The target is a phosphodiesterase from Aeromonadaceae.

Target sequence: MLSFAIISDIHGCFPALQKTLEHAQQFAPDYYLVLGDILNHGPRNPVPEGYAPPLVAEALNALREKIIAVRGNCESEVDQMLLQFPCLAPHNQLLVDSRRWFMTHGHLYDAESLPLVAGDVLLSGHSHVAGIEQDAKGICRINPGSITFPRNGAEPSYAIYQHGTLNIIGLQTDQVLASIQLSVAL

Starting nanobody, numbered sequentially along the chain: EVQLVESGGGLVQPGGSLRLSCAASGVFLTPLEVGWFRQAPGKGREFVATHREPPRGDRTNYADSVKGRFTISRDNAGNSVYLQMNSLRAEDTAVYYCLFRIRVLGPEPKEYDYWGQGTQVTVSS

Modelled complex:
Amino acid sequence: MLSFAIISDIHGCFPALQKTLEHAQQFAPDYYLVLGDILNHGPRNPVPEGYAPPLVAEALNALREKIIAVRGNCESEVDQMLLQFPCLAPHNQLLVDSRRWFMTHGHLYDAESLPLVAGDVLLSGHSHVAGIEQDAKGICRINPGSITFPRNGAEPSYAIYQHGTLNIIGLQTDQVLASIQLSVAL
Amino acid sequence: EVQLVESGGGLVQPGGSLRLSCAASGVFLTPLEVGWFRQAPGKGREFVATHREPPRGDRTNYADSVKGRFTISRDNAGNSVYLQMNSLRAEDTAVYYCLFRIRVLGPEPKEYDYWGQGTQVTVSS
């Protein structure tokens, strides 16, 4: 079974990314799934403390062989010039432990507009609201939250998928905030 | 509709053993914490054991009165939790309840406690 670290809405905050990578590396993930809004703070957000897009790019480029990413609403050609992995794809689809995972940032697609079926996983960011839910079609929707700009009074968060279990983990408390068993480990 | 059903209770002699099971149905999210509580006649519900899933390993806690005699375990794949009870004493006589604590994230995060109906354990000489 493959393991993933799932990170979204970095918005150029190097201290947040550095902390996230230090925590995530303890799980020895096979791949890092990056759900967009990587370098730019975004005109609707403040500039985060420690904003340093070149340092964020450097840290992620060191992991470039393990990164699968999608385009957020803040990605442009300049971001692709700095990042040494594809970051402009509007989506990616993975086959993970007999399930289809659909990766998107969430600004271009929603589940109603996609040809997804019961049992599929939809990974998204964009809202900065961490969560795990099943919709009326039986699609499992997962948002790891923002490591930089969490909403609704939540702490910054990321997700780990390992041994068939997906956990959303708080960066401040280092606790599991929500969990789902997506596949049975043999 | 989350439903928890305990089983494995019964009558046992002092020093004997029982294994309680709690099976959950209707559970979409994995509970962050599972546990066992008990209620003796005329008393309040008291803590017995919990298992919490931290990001880097399991964490268990036991009431002092059961340490070394009781072991909690869980099977996330089957949404089940177990309580192995060894060296049973008359004071362990109670109705045993399992607990699943589930957190739902989103715009309004909420924690939900789900309880089973209970299973009777009677330790009688």
């Amino acid at each position: 079974m493959l393991s993933f670290a799932i990170i979204s809405d970095i918005h150029g905050c190097f201290p947040a990314l550095q902390k996230t990578l230090e925590h995530a590396q303890q799980f020895a993930p096979d791949y890092y799934l990056v759900l967009g809004d990587i370098l730019n703070h975004g005109p609707r957000n403040p500039v985060p403390e420690g904003y340093a897009p070149p340092l964020v790019a450097e840290a992620l480029n060191a992991l470039r062989e393990k990164i699968i990413a999608v385009r957020g609403n803040c990605e442009s050609e300049v971001d692709q010039m700095l990042l040494q992995f594809p970051c402009l794809a509007p989506h990616n689809q993975l086959l993970v432990d007999s399930r289809r995972w659909f990766m998107t940032h969430g600004h271009l697609y929603d589940a109603e507009s996609l040809p997804l079926v019961a049992g599929d996983v939809l990974l998204s960011g964009h809202s900065h609201v961490a969560g795990i839910e099943q919709d009326a079609k039986g699609i499992c929707r997962i948002n790891p939250g923002s490591i930089t700009f969490p909403r609704n009074g939540a702490e910054p968060s990321y997700a780990i998928y390992q041994h068939g279990t997906l956990n959303i983990i708080g960066l401040q408390t280092d606790q599991v905030l929500a969990s789902i068993q997506l596949s049975v480990a043999l | 509709e989350v439903q928890l059903v305990e089983s494995g209770g019964g009558l046992v002699q002092p020093g004997g053993s029982l294994r309680l099971s709690c099976a959950a149905s209707g559970v979409f999210l994995t509970p962050l914490e599972v546990g066992w509580f008990r209620q003796a006649p005329g008393k309040g519900r008291e803590f017995v054991a919990t298992h919490r899933e931290p990001p880097r390993g399991d964490r268990t806690n036991y009431a002092d009165s059961v340490k070394g005699r009781f072991t909690i375990s869980r099977d996330n794949a089957g949404n089940s939790v177990y309580l192995q009870m060894n060296s049973l004493r008359a004071e362990d006589t109670a109705v045993y309840y399992c607990l699943f604590r589930i957190r739902v994230l989103g715009p309004e995060p909420k924690e939900y406690d789900y309880w089973g109906q209970g299973t009777q354990v009677t330790v009688s000489s």

All structures and binding effects described here are computed rather than measured.

## Step 1: E53L + P107N

In the starting binder, our first template, E53 of CDR2 grazes the target's N167 and V176, and P107 of CDR3 grazes its V129 and N152. E53L + P107N likely makes the binder tighter, and the variant becomes the template.

L53 packs against target V176, while N107 hydrogen-bonds to target N152 through both backbone and side chain, as proline cannot. These gains apparently outweigh the loss of binder T30's hydrogen bond to target Q181 and framework A77's contact with target V184.

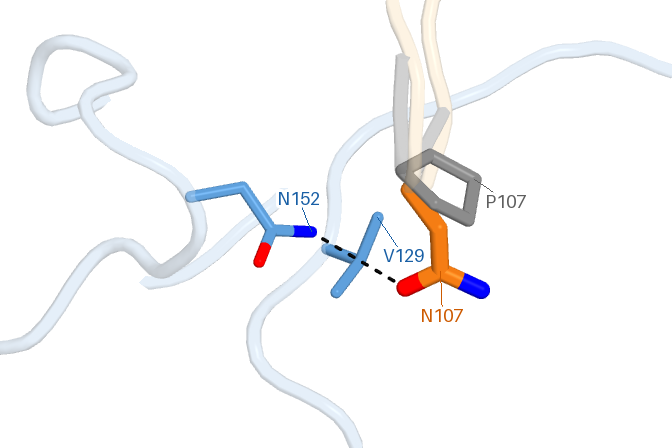
P107N beside target V129 and N152, with the old side chain gray, the new one orange and target residues blue. Only one of the repeated predictions is pictured each time, with dashes for its possible hydrogen bonds; the text counts only contacts that most of the models share.

## Step 2: F28R + L105Y

F28 of CDR1 lies against the target's I132, E133, Q134 and I180, and L105 of CDR3 against its A130, G131, I168, L177 and A178. The predicted effect of F28R + L105Y is strongly unfavorable, so the template stays.

No reliable binding mode emerges. Charge at 28 or bulk at 105 could disrupt these largely nonpolar contacts.

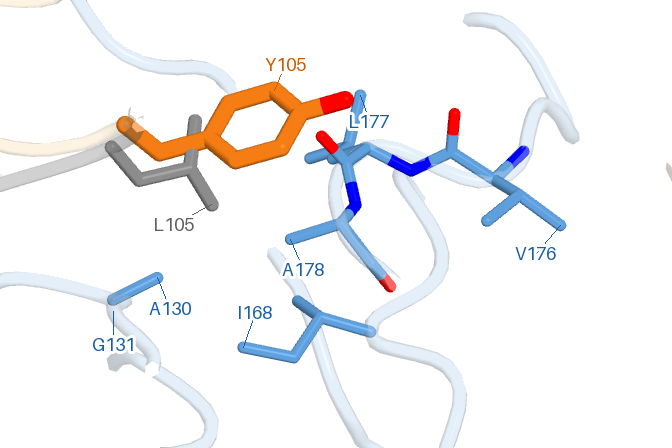
L105Y, overlaid on the template's pose, near target A130, I168 and L177.

## Step 3: L105I + N107P

L105 occupies the target's nonpolar patch around I168, and N107 bonds to target N152. L105I + N107P yields a binder expected to grip less firmly than the template, and is dropped.

I105 reaches the same residues as leucine, whereas P107 only brushes target V129 and N152. The lost hydrogen bonds are the likelier cause, though isoleucine's different branching may contribute.

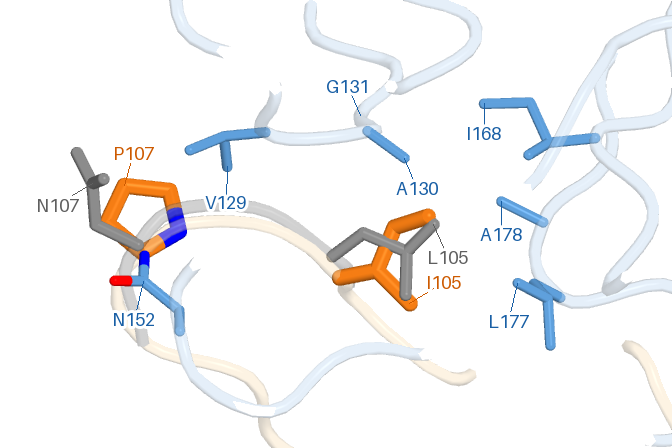
L105I + N107P with target A130, N152, I168 and L177.

## Step 4: F28Y + L105Y

F28 rests on the target's I132–Q134 stretch and I180, and L105 on the patch around I168. F28Y + L105Y likely makes the binder much looser, and the template is retained.

The complex cannot be modelled with confidence. Position 28 gains only a hydroxyl this time, so suspicion falls on the bulky Y105 shared with step 2, although it is never tested alone.

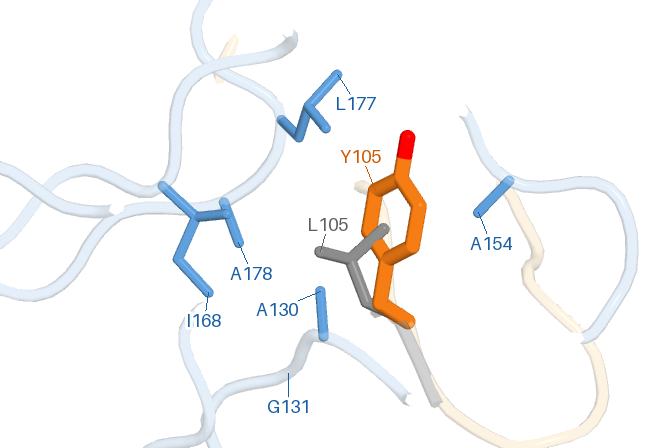
L105Y among target A130, G131, I168, L177 and A178.

## Step 5: F28L + L105N

The same binder residues change: F28, beside target I180, and L105, beside target I168 and L177. F28L + L105N is computed to be highly unfavorable and is discarded.

Again, no dependable pose results. Asparagine is near leucine in size but polar, plausibly a poor match for aliphatic neighbors, while L28 gives up the flat aromatic face.

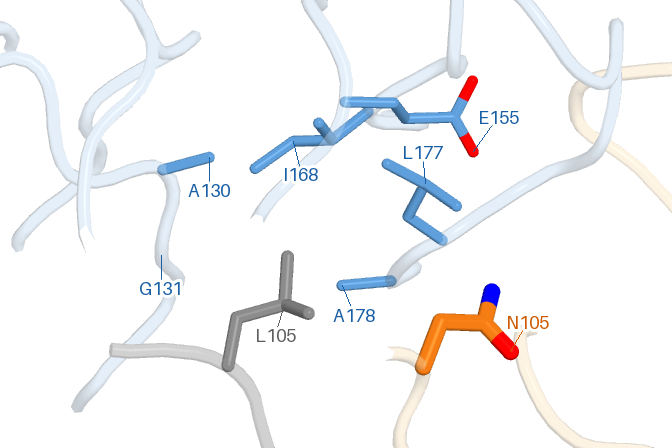
L105N, overlaid on the template's pose, near target A130, I168 and L177.

## Step 6: L29K + R56K

L29 of CDR1 contacts target I132. R56 of CDR2 packs against and hydrogen-bonds to target Q26, and forms a salt bridge with target D174. L29K + R56K yields a binder predicted to grip far less firmly, leaving the template unchanged.

The binder's placement is uncertain. K29 would put a charge beside a hydrophobic residue, and K56, though still positive, lacks the branched guanidinium group that helps arginine engage several partners.

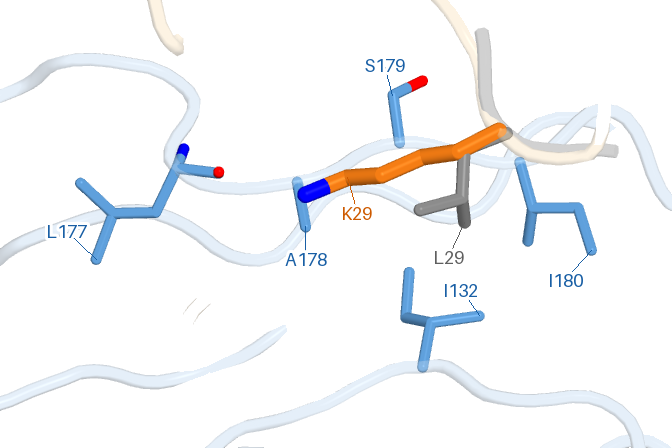
L29K, overlaid on the template's pose, near target I132, A178 and I180.

## Step 7: F28I + T30H

F28 covers the target's I132–Q134 and I180. T30, also in CDR1, rests against target S179 and shares a backbone hydrogen bond with it. F28I + T30H likely makes the binder much looser and is set aside.

With no trustworthy pose, the cause stays open. Losing the ring at 28 or adding one at 30 might disturb the loop's fit along the target strand.

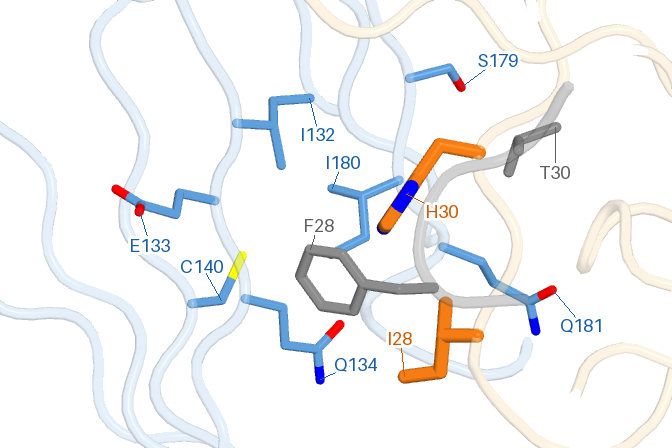
F28I + T30H with target I132, Q134, S179 and I180.

## Step 8: T30V + P55V

T30 pairs with target S179, and P55 of CDR2 sits against the target's F27, I169, D174 and Q175. The predicted effect of T30V + P55V is strongly favorable, and both mutations enter the template.

V30 keeps the backbone bond and extends its packing to target I180 and Q181. V55 retains target F27, I169 and Q175 but not D174, and binder L53 loses its packing on target V176. Broader contact at 30 may help, as may relief from proline's rigidity at 55, but the contacts do not fully explain so large a gain.

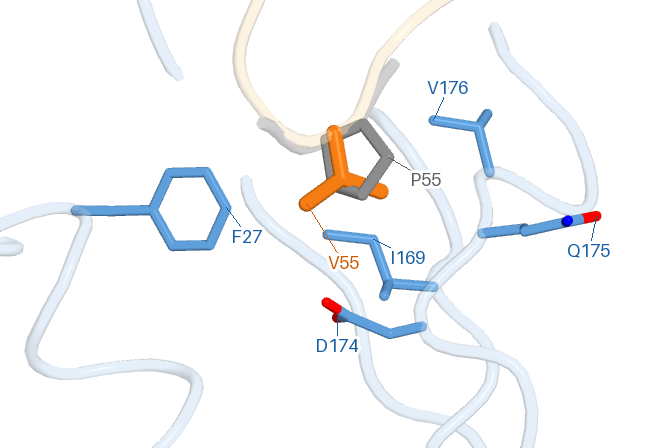
P55V against target F27, I169, D174 and Q175.

## Step 9: L29S + R52H

L29 leans on target I132, while R52 of CDR2 just reaches target Q175. L29S + R52H yields a binder expected to grip far less firmly than the template, and is not kept.

S29 leaves I132 and merely skims target S179, and H52 makes no persistent contact. Losing hydrophobic cover of I132 would fit step 6 as well, though R52 might also support its own loop.

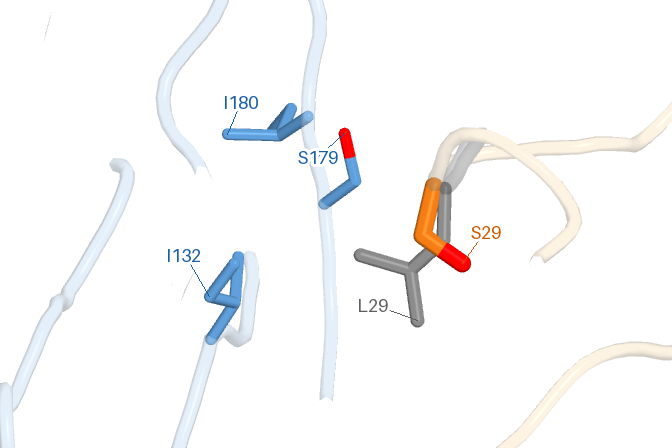
L29S near target I132, S179 and I180.

## Step 10: R56N + N107H

R56 engages the target's Q26 and D174, and N107 its N152. R56N + N107H likely makes the binder much looser, so the template stands.

N56 still bonds to Q26 but, being neutral, forms no salt bridge. H107 keeps the backbone bond to N152 and packs against target V129, but loses the side-chain bond. Either polar loss could be costly.

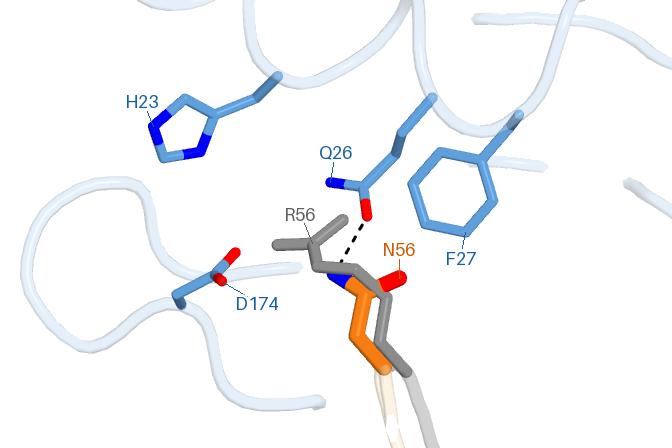
R56N with target H23, Q26, F27 and D174.

## Step 11: L53T + R103L

L53 now only brushes the target's N167, V176 and S179, and R103 of CDR3 only brushes its L177. L53T + R103L is computed to be highly unfavorable, and neither mutation is kept.

No convincing pose is found. Such faint contacts do not explain this; one or both residues may help shape the binder's loops.

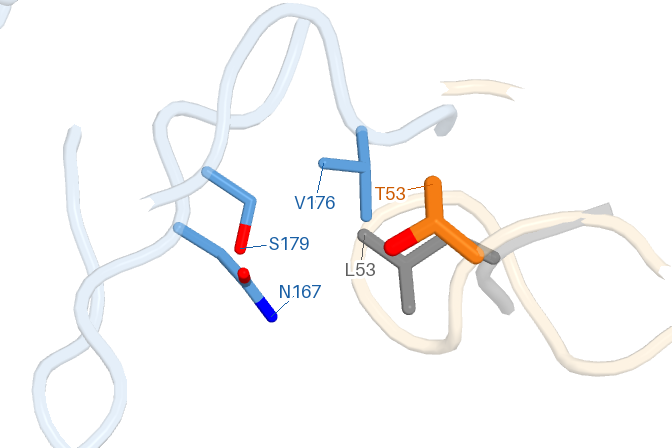
L53T, overlaid on the template's pose, near target N167, V176 and S179.

## Step 12: L105R + G106L

L105 fills the patch around target I168, and its neighbor G106 shares a backbone hydrogen bond with target A130. L105R + G106L yields a binder predicted to grip less firmly, and the template remains.

R105 finds no stable partner, and L106 takes over most of the patch, which suggests a preference there for leucine. The bond to A130 disappears, as does binder N107's side-chain bond to target N152. Added CDR2 packing on target Q26, D174 and V176 apparently does not compensate.

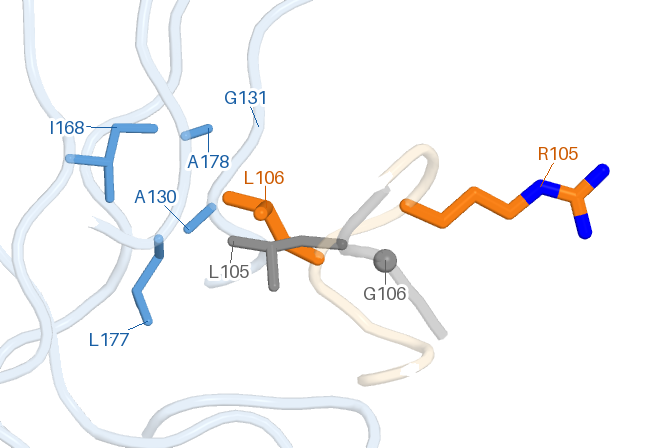
L105R + G106L near target A130, I168 and A178, with the old binder overlaid on the new pose.

## Step 13: V30R + P54G

V30 runs along the target's S179–Q181, and P54 of CDR2 lightly touches its V176. V30R + P54G likely makes the binder tighter, and the variant becomes the template.

R30 preserves the backbone bond and packing, reaches target T165 and adds a hydrogen bond to S179. Its long stem and polar tip seem suited to this partly polar surface. G54 remains marginal, but its flexibility may help binder V55 gain contact with target D174, so the credit cannot be divided.

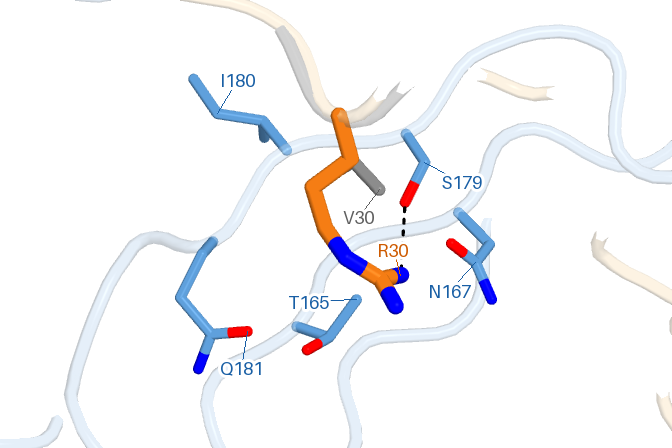
V30R with target T165, S179, I180 and Q181.

## Step 14: F28H + L105R

F28 contacts the target's E133, Q134 and I180, and L105 the patch around I168. The predicted effect of F28H + L105R is strongly unfavorable, and the template is retained.

H28 holds only Q134, and R105 abandons the patch for E133, consistent with charge being unwelcome among nonpolar residues. Binder R103 gains packing and a hydrogen bond with target L177, but G106 loses its bond to target A130 and N107 its side-chain bond to target N152.

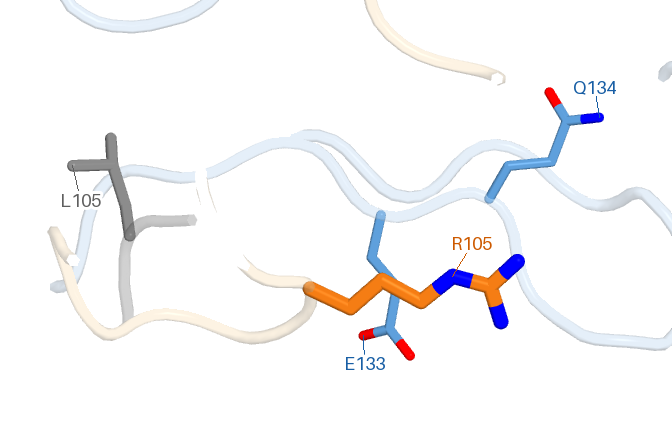
L105R near target E133 and Q134, with the old binder overlaid on the new pose.

## Step 15: V55L + N107I

V55 nestles against the target's F27, I169 and D174–V176, and N107 bonds to its N152. V55L + N107I yields a binder expected to grip less firmly, and is dropped.

L55 keeps the same partners, while I107 retains only the backbone bond. As in steps 3 and 10, the missing side-chain bond is a plausible cause.

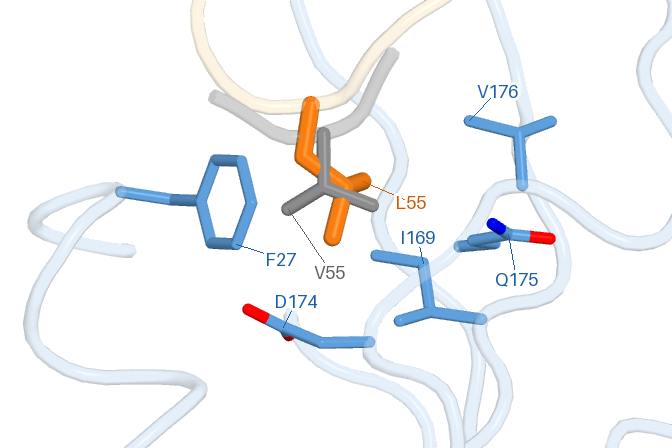
V55L against target F27, I169, Q175 and V176.

## The resulting design

The best design is the template from step 13, carrying T30R + E53L + P54G + P55V + P107N. It is predicted to bind far better than the starting nanobody, with a confidently modelled interface.

Final sequence: EVQLVESGGGLVQPGGSLRLSCAASGVFLRPLEVGWFRQAPGKGREFVATHRLGVRGDRTNYADSVKGRFTISRDNAGNSVYLQMNSLRAEDTAVYYCLFRIRVLGNEPKEYDYWGQGTQVTVSS

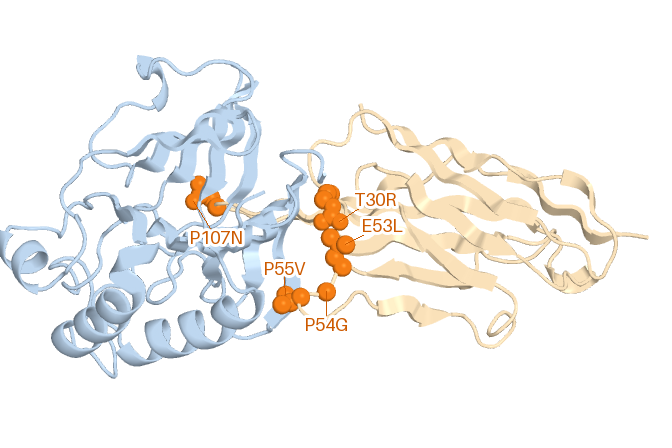
The final complex, with the target pale blue, the binder pale orange and side chains that differ from the start as orange spheres.

## What the target wants

Because mutations come in pairs, individual preferences are inferences. In CDR1, the predictions favor phenylalanine at 28 against target I180, leucine at 29 against I132, and the untested L32 along V176–A178. Position 30 pairs its backbone with target S179 and benefits, it seems, from a side chain that reaches further, such as arginine.

In CDR2, they favor valine at 55 against target F27 and I169, and arginine at 56 to link Q26 and D174. In CDR3, they favor leucine at 105 on the patch around target I168, glycine at 106 bonded to A130, and asparagine at 107 bonded to N152.

They argue against polar or charged residues at binder positions 29 and 105, tyrosine at 105, and replacing F28, R56 or N107. Even residues with little target contact, such as R52, L53 and R103, should not be assumed free to change.